Scientist: The target is a KilA/APSES-type HTH DNA-binding domain-containing protein from Enterobacterales.

Target sequence: MKDPTVILNGVNVRVDSEERYNLNDLHKSAVLGGNATESQRTGEFLERAQVKYFVQELAIATIIAPVRTINGGKNPGSWGLELIAIRYAAWIEPKFEIQFYNDFV

Starting minibinder: MTSYDEFIEIAKRIKRKAEEEGNELIVFALELIIRVLRRLKRKAEEGDPGALRYLRLFLMSQMPSHEELVERIVEKVARE

Predicted complex (target, then binder):
């Protein structure tokens, strides 16, 4: 049974049956919340070499594709597993990543 | 108290600050982080060797430029 959608800044962030989060919904919510610019799109994030490498490593651990890109139909967009969604948030908000690390050390 | 407990407490502290600032994106990210950490703690308690592998990936997702620190943390947790 899938968790319900999460509402962030007035946007429903959809979750699929494999517990992937719609990254386009997340981007839209981040823009509305003032965290991101329109140009910080999911495609820009996913094309980064560090992210591609991480997706490959995660795929080995999870056996399922950590990212799915769907170009139409009922559920279009880029969909990412939990660690992908978390990393996307950190990419948009560098202060979050630095703050987490400082508290840890 | 385990390292997982320490990580969860750090995450909760950061989440609380994000809530005070109204940063819903970061609150969302921290809620996911806490769920991951709780799941990994349970898997570790059950003796699932996959817990350490996923913990390493999780830490690399948050600290991609600090591979040495990640390995030290994983080693510490492995001895728990």
């Amino acid at each position: 049974m899938k968790d319900p959608t999460v509402i962030l800044n007035g946007v429903n962030v959809r979750v699929d049956s494999e517990e992937r989060y719609n990254l386009n919904d997340l981007h839209k919510s981040a823009v509305l919340g003032g965290n991101a610019t329109e140009s910080q799109r999911t495609g820009e994030f996913l094309e980064r070499a560090q992210v591609k490498y991480f997706v490959q490593e995660l795929a080995i651990a999870t056996i399922i594709a950590p990212v799915r890109t769907i170009n139409g139909g009922k559920n279009p967009g880029s969909w990412g597993l939990e660690l992908i969604a978390i990393r996307y948030a950190a990419w948009i908000e560098p202060k979050f990543e630095i703050q987490f690390y400082n508290d840890f050390v | 108290m385990t390292s997982y407990d320490e990580f969860i407490e750090i995450a909760k502290r950061i989440k609380r600050k994000a809530e005070e600032e109204g940063n819903e994106l970061i609150v969302f990210a921290l809620e996911l982080i806490i769920r991951v950490l709780r799941r990994l703690k349970r898997k570790a308690e059950e003796g699932d060797p996959g817990a350490l592998r996923y913990l390493r990936l999780f830490l690399m997702s948050q600290m991609p430029s600090h591979e040495e620190l990640v390995e030290r943390i994983v080693e510490k947790v492995a001895r728990e």

All structures and binding outcomes here are predicted, not measured.

The first step is I10L/L57K. Binder I10 touches target F100, D103 and F104, while L57 rests against target F54, E57 and L58. What happens?

Colleague: The modelled interface deteriorates sharply, so the start remains the parent sequence. L10 keeps the same partners, but K57 makes no lasting contact. A charge probably suits that largely hydrophobic patch poorly.

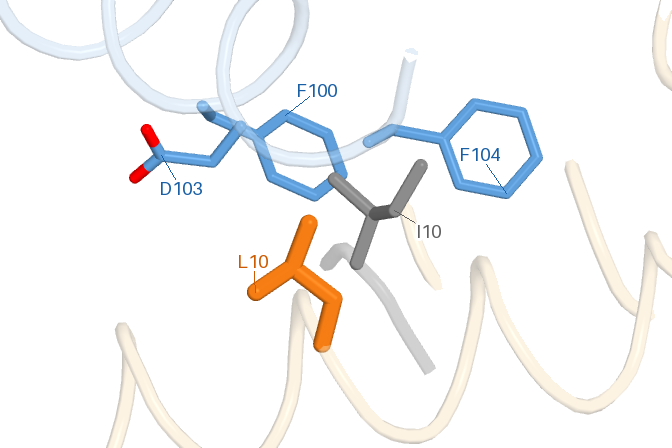
I10L beside target F100, D103 and F104, with the old side chain gray, the new one orange and target residues blue. The close-ups each come from a single predicted structure, whose polar contacts are dashed; the text follows the consensus of the predictions, so the two can differ.

Scientist: What about I10V/I73V, shortening two binder residues that touch target F104?

Colleague: Predicted binding is about the same, and neither mutation is kept. V10 loses target D103 and V73 loses steady contact, suggesting some tolerance here.

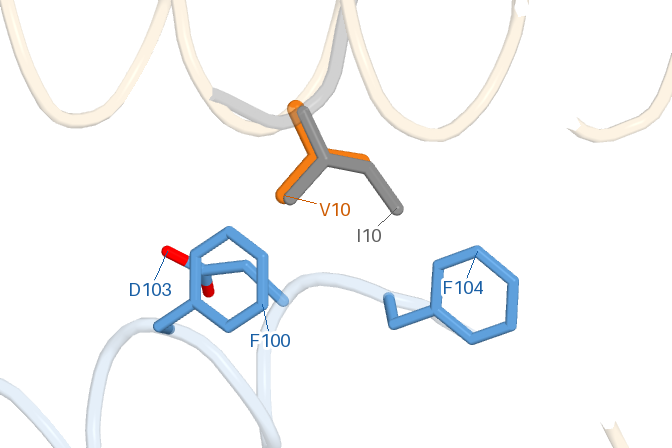
I10V with target F100, D103 and F104.

Scientist: And F28M/R39L? Binder F28 sits among target V6, L8, Y21 and L26, and R39 forms a salt bridge with target E82.

Colleague: The pair is predicted to weaken binding and is dropped. M28 retains only target L8 and L26, and L39 loses the bridge, although binder R35 gains one to E82. Either loss could matter.

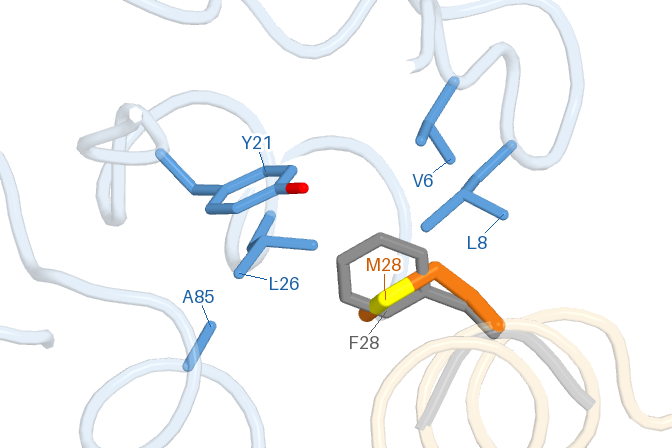
F28M among target V6, L8, Y21 and L26.

Scientist: L57F/L69V changes the binder leucines against target F54 and Y101, respectively. How does it fare?

Colleague: The modelled interface holds level, so the parent sequence stays. F57 keeps its patch and adds target A61, while V69 still reaches Y101. Staying hydrophobic may be enough.

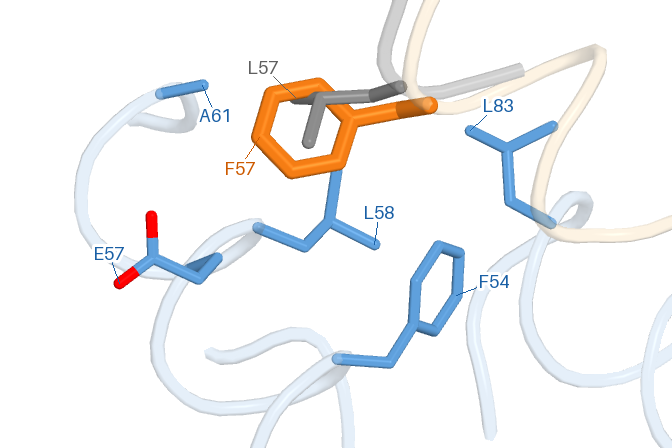
L57F against target F54, E57, L58 and A61.

Scientist: Next is I14Y/N23H. Binder I14 touches target Q99 and F100, and loop residue N23 hydrogen-bonds to target N35.

Colleague: This is expected to hurt greatly and is discarded. Y14 adds a hydrogen bond to target D103, but binder H23 and L25 both lose target N35. A loosened loop or the bulkier tyrosine could be responsible.

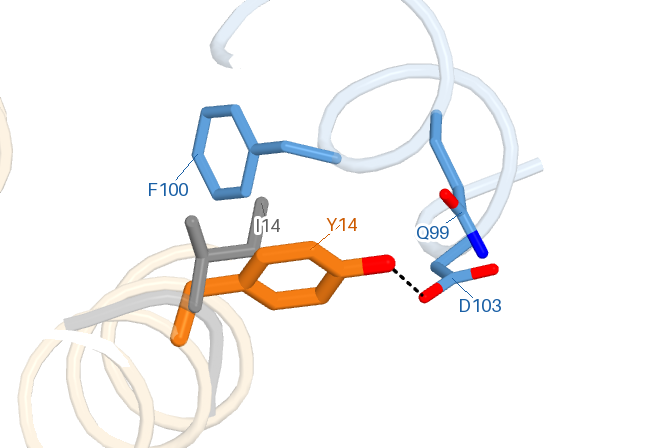
I14Y near target Q99, F100 and D103.

Scientist: What of F28Y/H66W, at the binder ring beside target Y21 and L26 and the loop histidine against target Y101?

Colleague: It is predicted to bind worse and is set aside. Y28 hydrogen-bonds to Y21 but loses L26, while W66 keeps Y101. The hydroxyl may shift the ring in a mostly nonpolar pocket, though tryptophan could contribute.

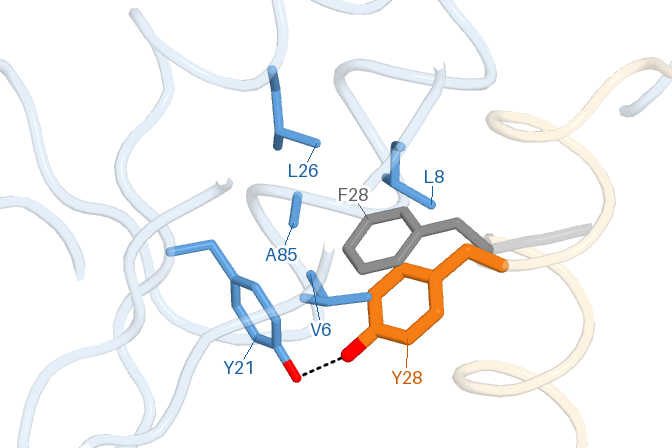
F28Y with target V6, L8, Y21 and L26.

Scientist: And E24A/I73V? Binder E24 hydrogen-bonds to the backbone of target N9, and I73 meets target F104.

Colleague: Expected binding hardly moves, and the parent sequence stands. A24 touches target L8 instead, and V73 keeps F104 this time. That hydrogen bond looks dispensable.

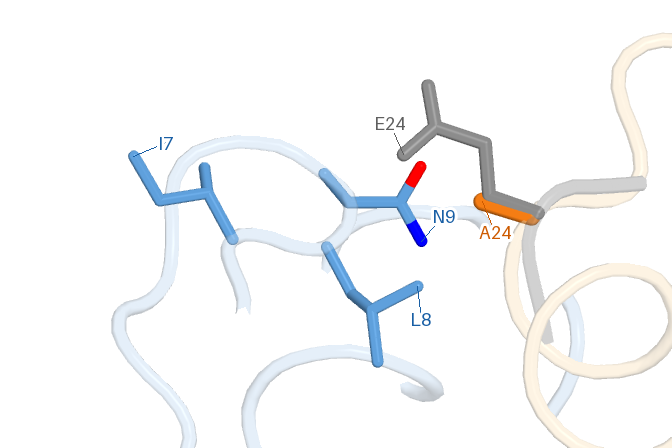
E24A beside target I7, L8 and N9.

Scientist: F28L/V36A shrinks the binder's ring in the Y21 pocket and its valine against target E82. What follows?

Colleague: There is no clear change in predicted binding, and neither is adopted. L28 touches only target V6 and L8, and A36 grazes E82. The contacts don't explain this tolerance, which cautions against blaming position 28 alone for the earlier setbacks.

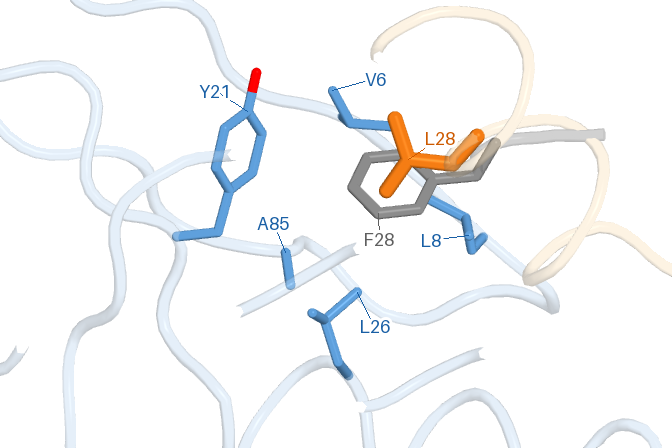
F28L among target V6, L8, Y21 and L26.

Scientist: How about I10H/L25N? Binder I10 lies against target F100, D103 and F104, and L25, early in helix 2, meets target L26, N35, A89 and I92.

Colleague: The design is predicted to bind far worse and is rejected. H10 hydrogen-bonds to the F100 backbone and N25 to target N9 and S29, while binder N23 loses its bond to N35. The new bonds may not repay the cost of burying polar groups.

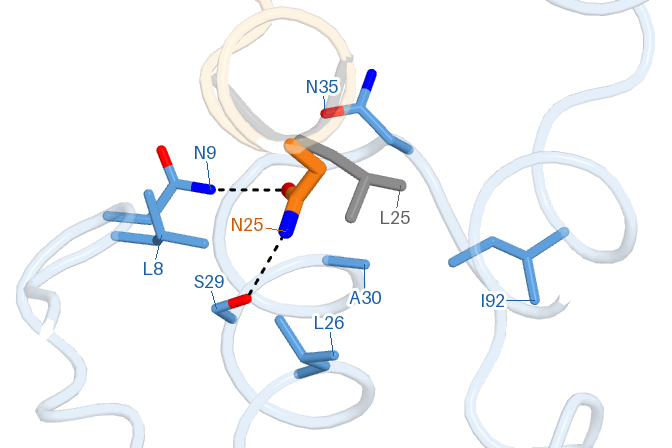
L25N with target N9, S29, A30 and N35.

Scientist: Then A18Y/R53P? Binder A18, in helix 1, has no stable partner, and R53, in helix 3, touches target A61.

Colleague: The modelled interface improves, and both mutations enter the parent sequence. Y18 only brushes target K95 and F96, P53 has no steady contact, and binder H66 gains a hydrogen bond to target E97. Tyrosine might cover a hydrophobic edge, or proline stiffen the helix's start, but the contacts settle neither.

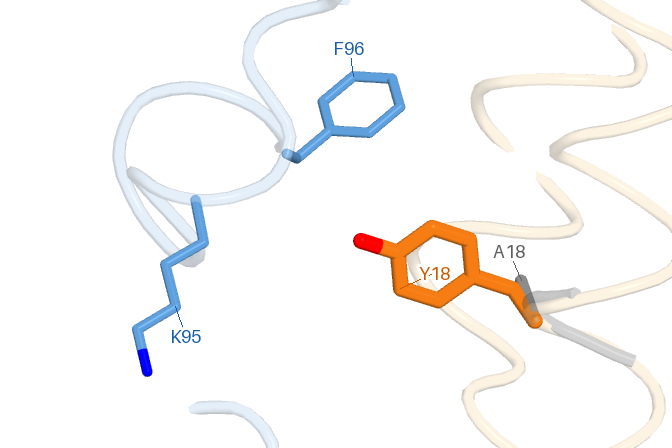
A18Y near target K95 and F96.

Scientist: What does E24Q/H66R do? These binder residues hydrogen-bond to target N9 and E97, respectively.

Colleague: It is expected neither to help nor to hurt, and is not kept. Q24 preserves the backbone bond, which needs no charge. R66 merely skims target E97 and N102, so the histidine's bond seems optional.

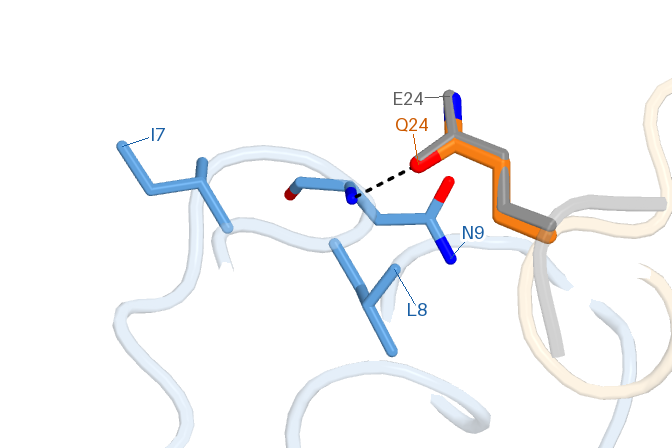
E24Q beside target I7, L8 and N9.

Scientist: Consider L32E/I33L, in helix 2. Binder L32 contacts target Y21 and I86, and I33 contacts target I86 and F96.

Colleague: Binding is predicted to weaken severely, so the parent sequence stays. E32 hydrogen-bonds to Y21 but puts a carboxylate against I86, and binder R35 loses its own bond to Y21. L33 scarcely reaches target I86 and F100. Buried charge and looser packing are both plausible causes.

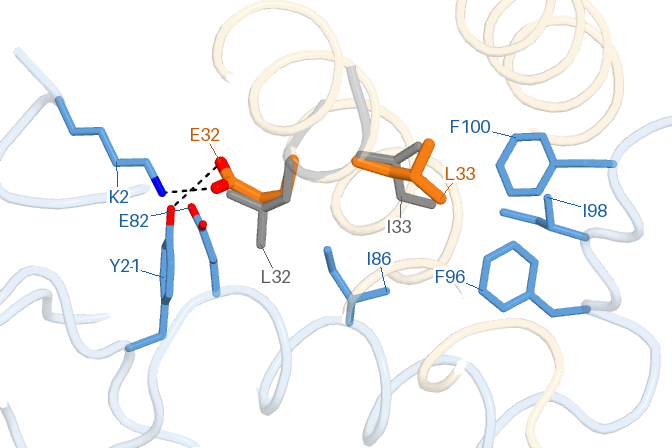
L32E/I33L with target Y21, I86, F96 and F100.

Scientist: And P64L/R72E? Binder loop residue P64 rests on target R87 and E97, while R72 has no regular target contact.

Colleague: The modelled interface deteriorates, and both are dropped. L64 touches target Q50 and R87, E72 remains unengaged, and binder S65 loses a hydrogen bond to E97. Proline may hold this loop in shape, though the charge reversal could also matter.

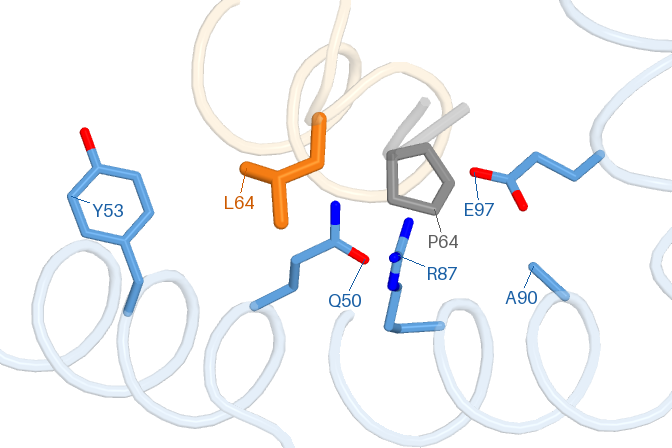
P64L near target Q50, R87 and E97.

Scientist: Next is L25T/F58L. Binder L25 now touches target N35, A89 and I92, and F58 touches target L83.

Colleague: This step is predicted to strengthen binding and becomes the parent sequence. T25 meets target A30 and hydrogen-bonds to N35, while binder L58 keeps L83. Binder S61 and P64 gain contacts with target R87 and A90, respectively. The new bond or the smaller residue at 58 may seat the binder better, but neither is isolated.

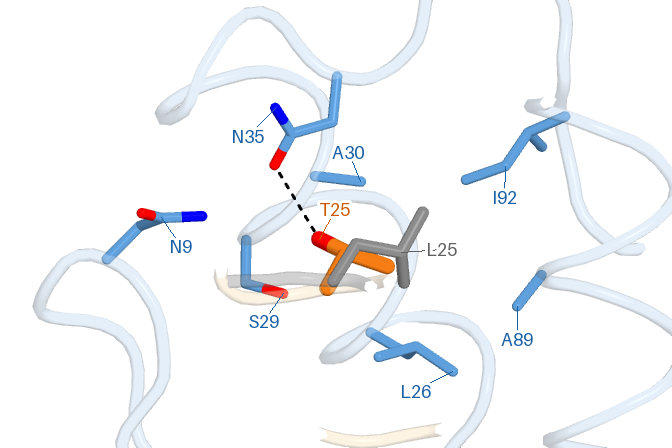
L25T with target A30, N35, A89 and I92.

Scientist: What about L32M/L59M? Binder L32 lies on target Y21 and I86, and L59 on target F104.

Colleague: Predicted binding stays much the same, and neither is retained. Both methionines keep those partners, and M32 adds target A85. Similar hydrophobic character probably explains the tolerance.

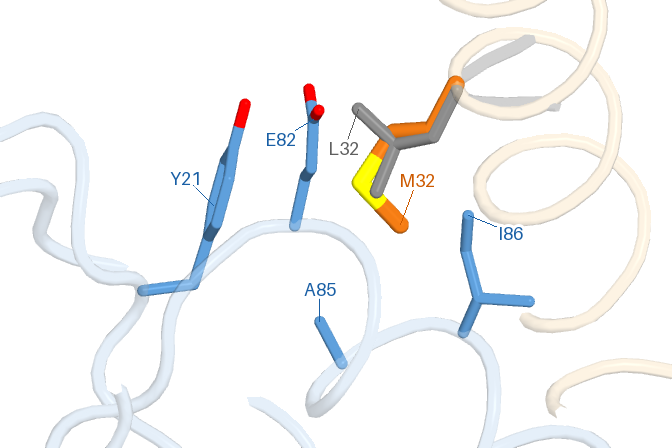
L32M beside target Y21, A85 and I86.

Scientist: And T25L/Q62F? Binder T25 contacts target A30 and N35, and Q62 touches target F100.

Colleague: The modelled interface is comparable, so the parent sequence stands. L25 returns to target A89 and I92 without the N35 bond, while F62 reaches target I86, F96 and F100. Gains and losses may cancel, or both mutations may be neutral.

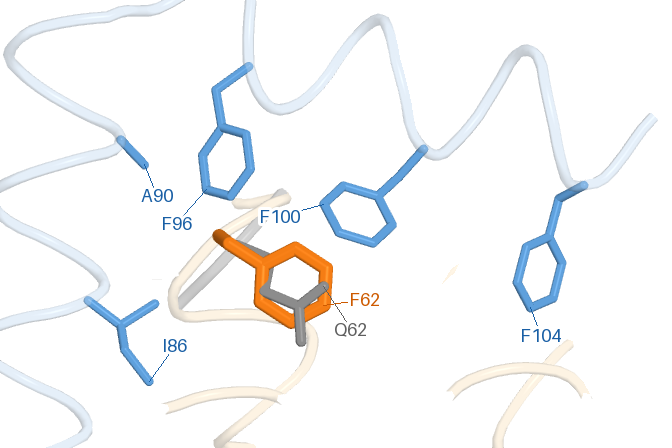
Q62F among target I86, F96 and F100.

Scientist: Which design is best overall?

Colleague: The one carrying A18Y/L25T/R53P/F58L. It is predicted to bind far better than the start, with a confidently modelled interface.

Final sequence: MTSYDEFIEIAKRIKRKYEEEGNETIVFALELIIRVLRRLKRKAEEGDPGALPYLRLLLMSQMPSHEELVERIVEKVARE

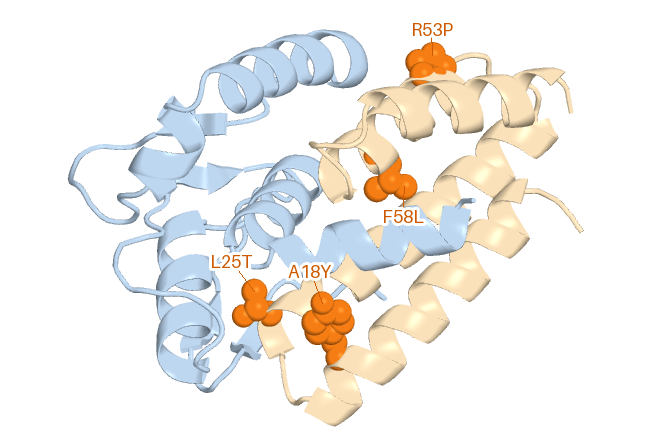
The final complex, with the target pale blue, the binder pale orange and the side chains of A18Y/L25T/R53P/F58L as orange spheres.

Scientist: What does this target want from a binder?

Colleague: The predictions favor a broad hydrophobic face with selected polar contacts, though paired mutations leave individual roles uncertain. Binder 32 and 33 want nonpolar side chains against target I86, and 57 wants leucine or phenylalanine against target F54 and L58. Phenylalanine or leucine suits 28, beside target V6 and L8, while aliphatic residues suit 10 and 14, along the target helix bearing F100 and F104.

Around that face, the favored design pairs binder N23 and T25 with target N35, and binder R35 and R39 with target E82. It keeps proline at 64 and adds tyrosine at 18, proline at 53 and leucine at 58.

The predictions argue against charge at 32 or 57, replacing binder N23 or P64, and assuming that an extra hydrogen bond will help, since several designs gain one and are still expected to bind worse.